User: The target is a DUF1934 domain-containing protein from Eubacteriales, and the binder is a nanobody.

Target sequence: MTKDVLISISGLQFAGGENSEPVEVITSGSYYKKNGRHYILYDEVAEDTAGTTKNIIKLGDEVLDITKRGETNVHMMFEKDKKNVTYYYTPYGNLLIGIDATKVQVEETEHNLSVKVDYALEVNYEHMADCKITMNIQSKNAGNFKI

Starting design: QVQLQESGGGLVMTGGSLRLSCAVSGRTSNIVILAWFRQAPGKEREFVSGMSVKSGSTYSADSVKDRFTISRDKTKNTVYLQMNSLKPEDTAVYYCAALALVFSPSSPFPVPQEYWGQGTQVTVSS

In silico complex, binder last:
Amino acid sequence: MTKDVLISISGLQFAGGENSEPVEVITSGSYYKKNGRHYILYDEVAEDTAGTTKNIIKLGDEVLDITKRGETNVHMMFEKDKKNVTYYYTPYGNLLIGIDATKVQVEETEHNLSVKVDYALEVNYEHMADCKITMNIQSKNAGNFKI
Amino acid sequence: QVQLQESGGGLVMTGGSLRLSCAVSGRTSNIVILAWFRQAPGKEREFVSGMSVKSGSTYSADSVKDRFTISRDKTKNTVYLQMNSLKPEDTAVYYCAALALVFSPSSPFPVPQEYWGQGTQVTVSS
């Protein structure tokens, strides 16, 4: 993987027996690997406020960890066969978000990371949706050779 | 987007009852909580009562839990707040609110999004 990467993330939600339309983000970012973990960093700008959000994606074996800081503040952890919980602080009080991941697949090649996640989304211990994430991280200008 | 329109506010005597309505329209499939908030003059907006859309489970602030009831008519996409045994302290602007978990063009992961109505005035007289 090169330092500069192209990032493709697609999400799909199944709520109430109906599919939502897929949402896709395609952006450029930075990549590094440390202690066997993949780190992917990118910034995003909110369309309605022009505020910025910094994203940190950490990939390990059957683990996807996403942190957003800035205009949006989110921490979501997807671990295969574990339910992870996080809190969103809202005017409604603390919102308990449960993430019950049944699939977290990470496939690595020299110039690509492919990630697939299946999870159930819970809000205050109640099932809300079944969700799928697909993610691809590709080297930009693959062919950089060490001399 | 989600639009919320409140109605049913007005003047009521202490000990009386009032029912607020909120018409919910737009993209409603991602809504996870429907709620009522209120704001008295010079005070911060405070939570009153809420409902999980999926299960229908309800919860209310301690100050109102024995007197106020949130409910929903799915066929009309309408949320209600039944207010009983009203007190002067209940005088406020009442807001209908929705919390959705949405995917956006800038965030393909589900994030909370809040929607608010315009508010309806409730005045409880002695």

How does this design sit on the target?

Advisor: Its CDR3 lies across the target's strands, reaching nonpolar residues such as Ile9, Val23, Ile66 and Leu121. CDR1, CDR3 and framework residues gather around the target loop bearing Pro91 and Tyr92, while CDR2 meets target Glu126 and Met128. Numbering is sequential along each chain, with no antibody scheme. All structures and outcomes here are predictions, untested by experiment.

User: With that design as the baseline, what does F103M/E114I do?

Advisor: In CDR3, Phe103 rests on target Gly11, Gln13 and Val23, and Glu114 on target Pro91 and Tyr92. The pair is predicted to be harmless, and the baseline stays. Met103 keeps the same partners, while Ile114 meets target Thr90 and Pro91, so similar packing may explain the tie.

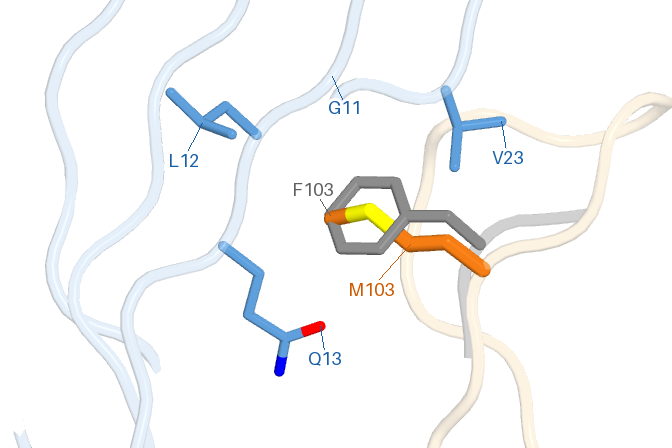
F103M near target Gly11, Gln13 and Val23, with the old side chain gray, the new one orange and target residues blue. In every panel, a dashed line is a polar contact in that particular model; only those that persist from model to model count as bonds in the text.

User: What about L99W?

Advisor: Leu99 in CDR3 touches target Tyr92 and Leu95. The candidate ranks about level and is not kept. Tryptophan retains target Leu95 and exchanges Tyr92 for Thr90, apparently an even trade.

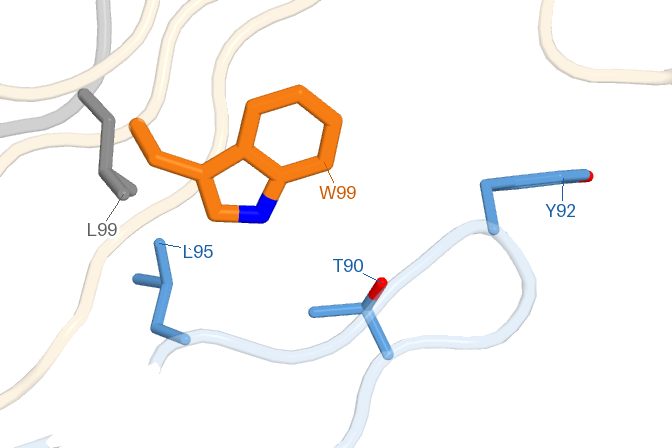
L99W beside target Thr90, Tyr92 and Leu95.

User: And F103P/P110F?

Advisor: Binder Phe103 covers the patch around target Val23, and Pro110, also in CDR3, contacts target Met76 and Leu121. The computed effect is neutral, leaving the baseline unchanged. Pro103 touches only target Val23, while Phe110 reaches target Gln13, Tyr119, Leu121 and Cys131. Adding one aromatic ring may offset removing the other.

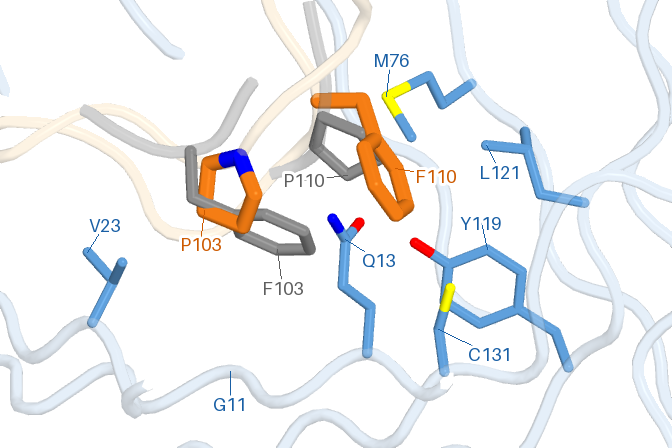
F103P/P110F among target Gln13, Val23, Tyr119 and Leu121.

User: How does S52Q fare?

Advisor: Ser52 in CDR2 only grazes target Glu126. The mutation is predicted to be harmless but is not adopted. Glutamine hydrogen-bonds to target Asn124, perhaps gaining little over bonding with water.

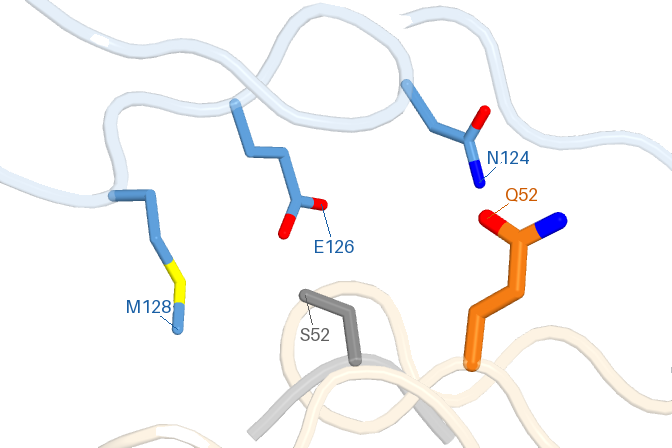
S52Q near target Asn124, Glu126 and Met128.

User: What happens with S52Y/P110F?

Advisor: Binder Ser52 skims target Glu126, and binder Pro110 sits against target Met76 and Leu121. This candidate ranks better and becomes the baseline. Tyr52 lies against target Asn124 and hydrogen-bonds to the Asn94 backbone, while Phe110 meets target Gln13, Leu121 and Cys131. Binder Tyr59 also gains a bond to the backbone of target Tyr92. Wider coverage near that loop may help, though neither mutation is tested alone.

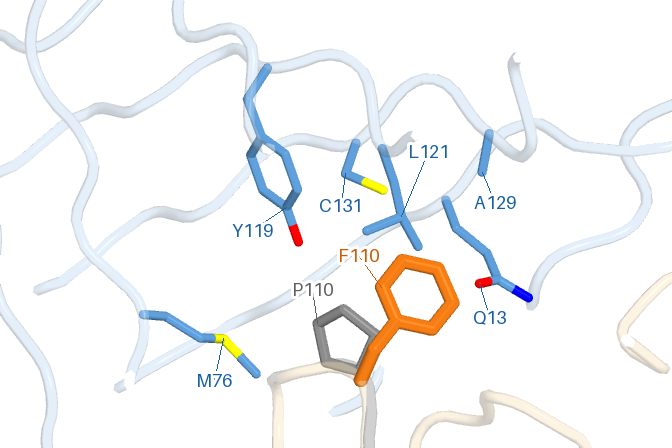
P110F beside target Gln13, Leu121 and Cys131.

User: What does F110L do from there?

Advisor: It replaces the CDR3 ring touching target Gln13, Leu121 and Cys131. The ranking hardly moves, so Phe110 stays. Leucine keeps only target Leu121, and binder Lys54 picks up target Met128. An aromatic ring seems dispensable here in this baseline.

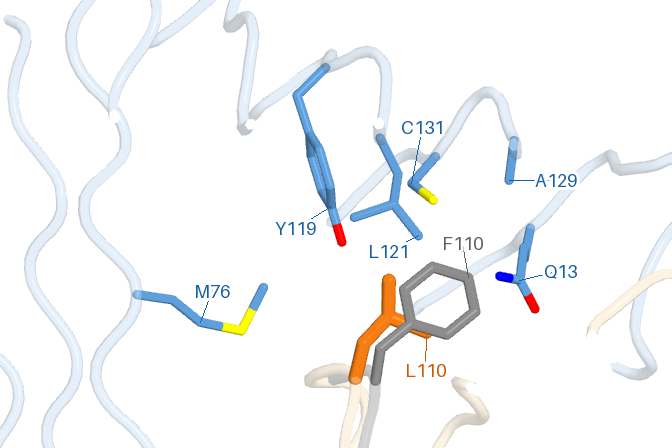
F110L near target Gln13, Leu121 and Cys131.

User: And S29Q?

Advisor: Ser29 in CDR1 brushes target Gly16 and Met128. This change is computed to be neutral and is left out. Glutamine makes only glancing contact with target Met128, probably too little to matter.

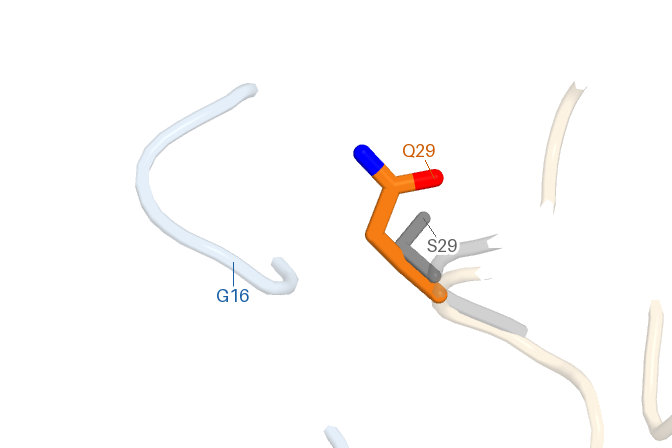
S29Q beside target Gly16.

User: How about I33F?

Advisor: Ile33 in CDR1 nestles against target Tyr92, Gly93 and Leu95. The mutation is predicted to be harmful, so isoleucine remains. Phenylalanine still touches target Tyr92 and Leu95, and the backbone of binder Ala98 gains a hydrogen bond. However, binder Tyr52 and Glu114 lose theirs to target Asn94 and Tyr92, suggesting that the larger ring disturbs its neighbors.

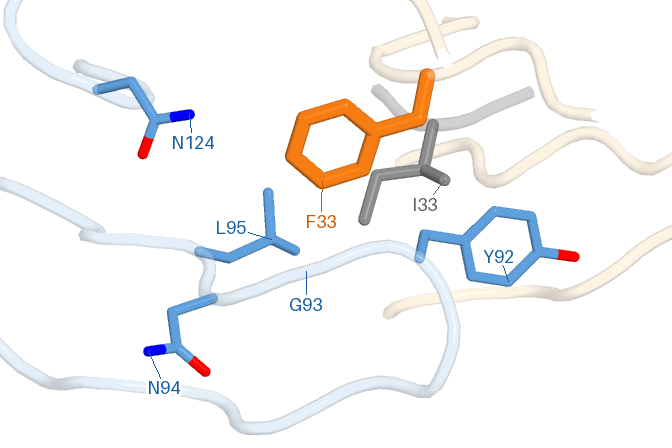
I33F among target Tyr92, Gly93, Asn94 and Leu95.

User: What comes of V32M/F109M?

Advisor: Val32 in CDR1 contacts target Leu95, Val123 and Met128. Phe109 in CDR3 sits among target Ile9, Ile66, Lys68, Met76 and Ile133. The pair ranks worse and is dropped. Met32 lacks the contact with target Leu95, and Met109 those with target Ile9 and Ile133. Thinner nonpolar packing at either site could be responsible.

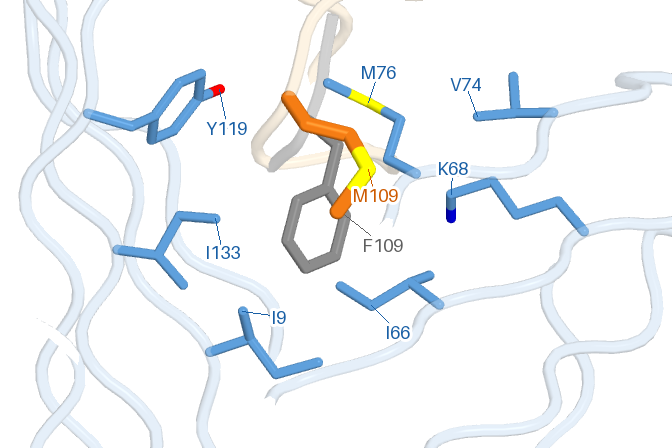
F109M among target Ile9, Ile66, Met76 and Ile133.

User: What about V111A?

Advisor: Val111 in CDR3 leans on target Thr72. The mutation is computed to be favorable and joins the baseline. Alanine has no persistent target contact, but binder Arg27 gains a salt bridge to target Glu18 and a hydrogen bond to the Asn19 backbone. Trimming valine may let the binder settle differently, although the local contacts do not explain the gain.

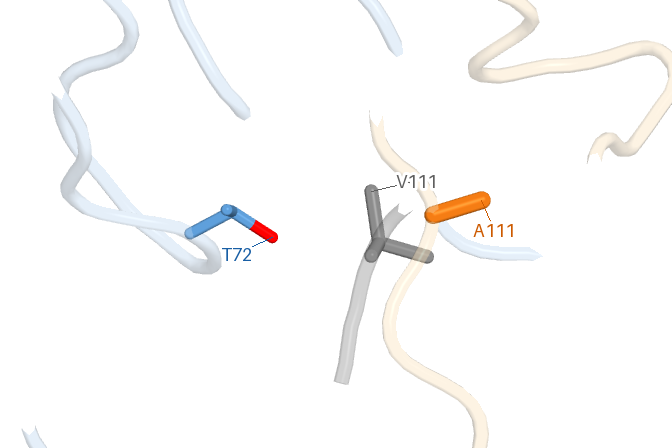
V111A next to target Thr72.

User: And F103Y?

Advisor: Binder Phe103 now touches target Gly11, Leu12, Gln13, Val23, Cys131 and Ile133. Tyrosine is computed to be unfavorable and is not kept. It loses target Cys131 and Ile133, and binder Arg27 loses its salt bridge. The added hydroxyl may fit poorly at the nonpolar end of this patch.

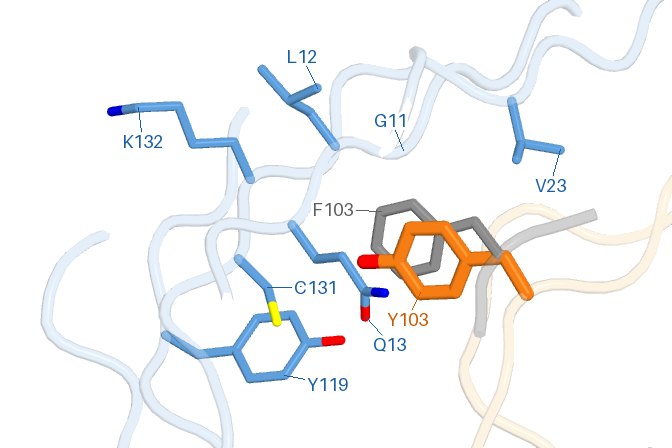
F103Y near target Gly11, Gln13, Val23 and Cys131.

User: What does S57T/F103P do?

Advisor: Ser57 in CDR2 has no lasting target contact, while binder Phe103 covers the patch just described. Together the mutations are predicted to be helpful, and both carry forward. Thr57 also lacks a regular partner, and Pro103 retains target Gln13 and Val23. New hydrogen bonds link binder Ser29, Leu101 and Ser106 to target Ala15, Gln13 and Lys68, respectively. Proline may hold CDR3 in a useful shape, but its effect is not isolated, and its earlier pairing is neutral.

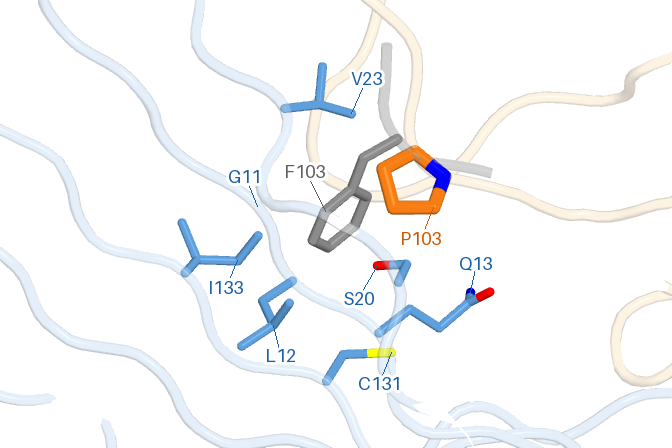
F103P beside target Gln13, Val23 and Cys131.

User: How does I31T/I33K fare?

Advisor: In CDR1, Ile31 just reaches target Met128, and Ile33 rests on target Tyr92, Gly93 and Leu95. The candidate ranks worse, and the baseline holds. Thr31 has no stable contact, Lys33 keeps only target Leu95, and binder Tyr52 loses its bond to target Asn94. A charge probably suits this surface poorly, though I31T may contribute.

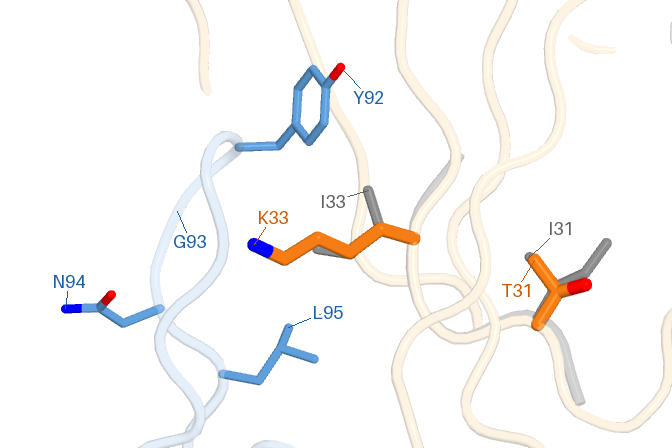
I31T/I33K with target Tyr92, Gly93 and Leu95.

User: What about E114D?

Advisor: Glu114 in CDR3 lies against target Tyr92 and hydrogen-bonds to it. Aspartate ranks better, giving a new baseline. It preserves both interactions with a side chain one carbon shorter. Binder Ala35 gains contact with target Tyr92, while binder Tyr52 gains target Val123 but loses its bond to Asn94. The shorter, less flexible acid may allow a closer fit around the target loop.

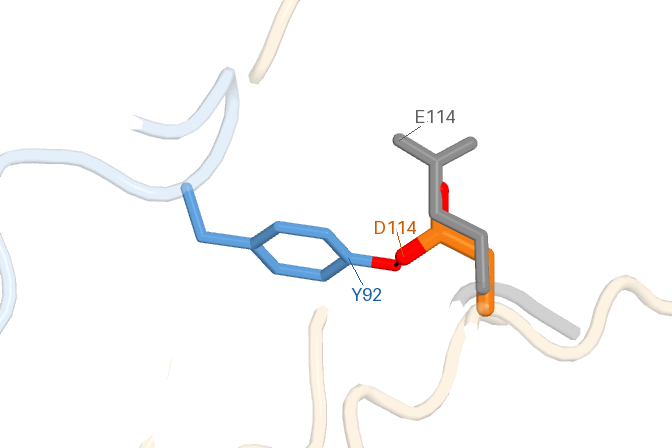
E114D beside target Tyr92.

User: And P108F?

Advisor: Pro108 in CDR3 touches target Ile9 and Val25. The swap is predicted to be harmless, and proline stays. Phe108 reaches target Ile57, Leu64, Phe78, Ile133 and Met135, and its backbone bonds to target Tyr119. The binder also shifts, losing hydrogen bonds from its Ser29 and Asn30, which may cancel the benefit of extra packing.

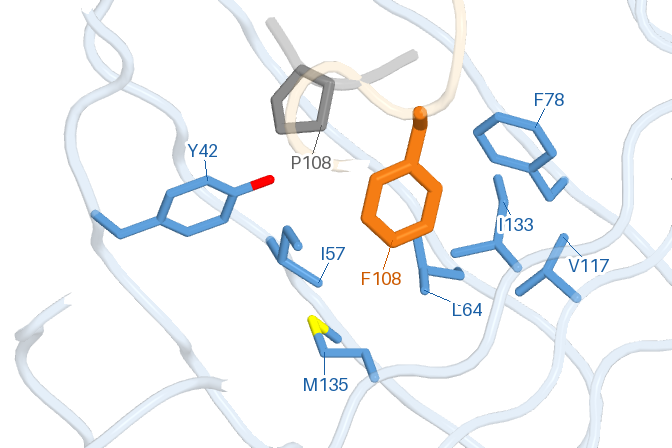
P108F near target Ile57, Leu64 and Phe78, with the old binder overlaid on the new pose.

User: What happens with F109L?

Advisor: Binder Phe109 now contacts target Ile9, Leu64, Ile66, Met76, Phe78 and Ile133, and its backbone bonds to target Tyr119. Leucine is predicted to be harmful and is set aside. It keeps only target Ile66 and Ile133, and the backbone bond disappears. Being nonpolar seems insufficient without the size and shape to fill this pocket.

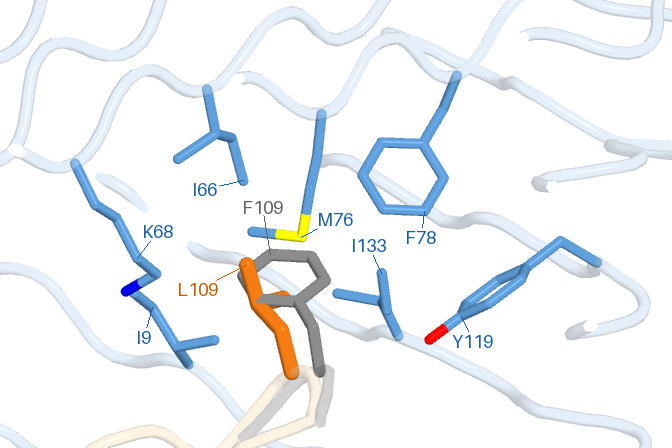
F109L among target Ile9, Ile66, Phe78 and Ile133.

User: How about L99Y/P108N?

Advisor: In CDR3, Leu99 meets target Tyr92 and Leu95, and Pro108 meets target Ile9 and Val25. This candidate ranks far worse and is discarded. Tyr99 keeps both partners and adds target Thr90, whereas Asn108 scarcely reaches target Ile9 and Tyr119. Replacing a rigid, nonpolar residue with a flexible, polar one at 108 is a plausible cause, but the two effects cannot be separated.

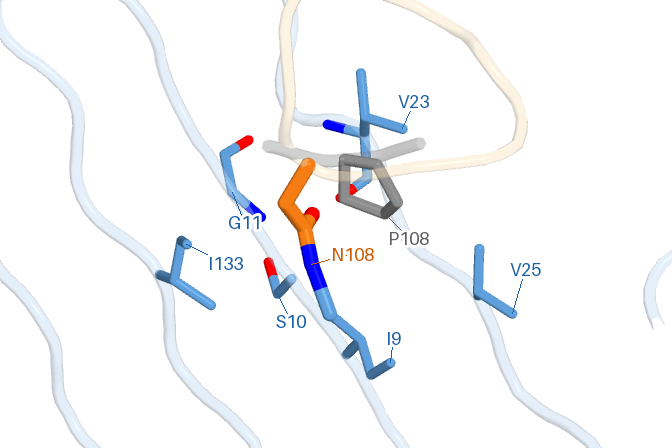
P108N near target Ile9, Val23 and Val25.

User: And P108D/F109Y?

Advisor: Binder Pro108 rests on target Ile9 and Val25, and binder Phe109 fills the adjoining nonpolar pocket. The pair is computed to be strongly unfavorable, so the baseline stands. In a shifted pose, Asp108 touches target Ile66 and forms a salt bridge with Lys68, while Tyr109 lies against target Lys68, Thr72, Val74 and Met76. Burying a charge or a hydroxyl is costly, so either mutation could drive the ring from its pocket.

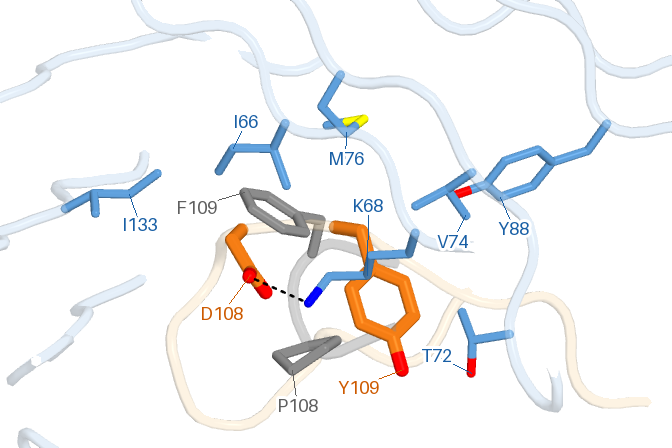
P108D/F109Y near target Ile66, Lys68, Val74 and Met76, with the old binder overlaid on the new pose.

User: Which design is best overall?

Advisor: The one carrying S52Y/S57T/F103P/P110F/V111A/E114D. It ranks far better than the start, and its interface is predicted with confidence.

Final design: QVQLQESGGGLVMTGGSLRLSCAVSGRTSNIVILAWFRQAPGKEREFVSGMYVKSGTTYSADSVKDRFTISRDKTKNTVYLQMNSLKPEDTAVYYCAALALVPSPSSPFFAPQDYWGQGTQVTVSS

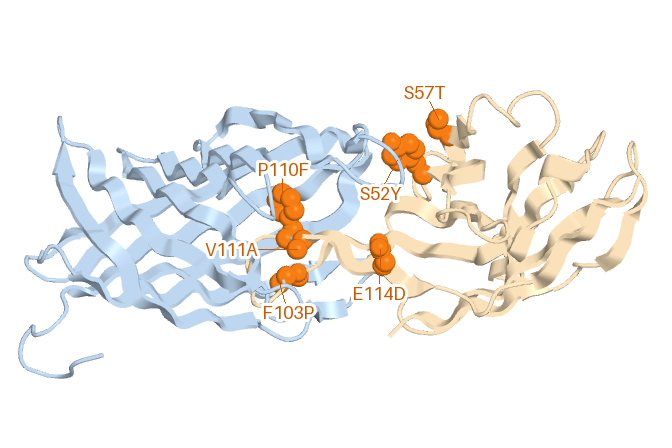
The final complex, with the target pale blue, the binder pale orange and side chains that differ from the start as orange spheres.

User: What does this target want from a binder?

Advisor: The predictions favor a nonpolar CDR3 segment across the target's strands. Binder position 109 does best with phenylalanine, surrounded by target Ile9, Leu64, Ile66, Met76, Phe78 and Ile133. In the baselines tested, binder position 108 accepts proline or phenylalanine, 110 accepts phenylalanine or leucine, and 111 prefers alanine to valine.

The other anchor is target Tyr92, ringed by binder Ile33, Ala35, Phe37, Phe47 and Leu99. Here the predictions favor compact, nonpolar isoleucine at binder position 33 and a short, hydrogen-bonding aspartate at 114. Binder Tyr52 and Pro103 belong to favorable pairs, with their individual contributions unresolved, and CDR1 adds polar links to target Gln13, Ala15, Glu18 and Asn19.

The predictions argue against leucine at binder position 109, phenylalanine at 33 and tyrosine at 103. Paired mutations also suggest avoiding polar or charged side chains at 33, 108 and 109. An added hydrogen bond or larger side chain does not by itself improve predicted binding, so each needs weighing against what the rest of the interface gives up.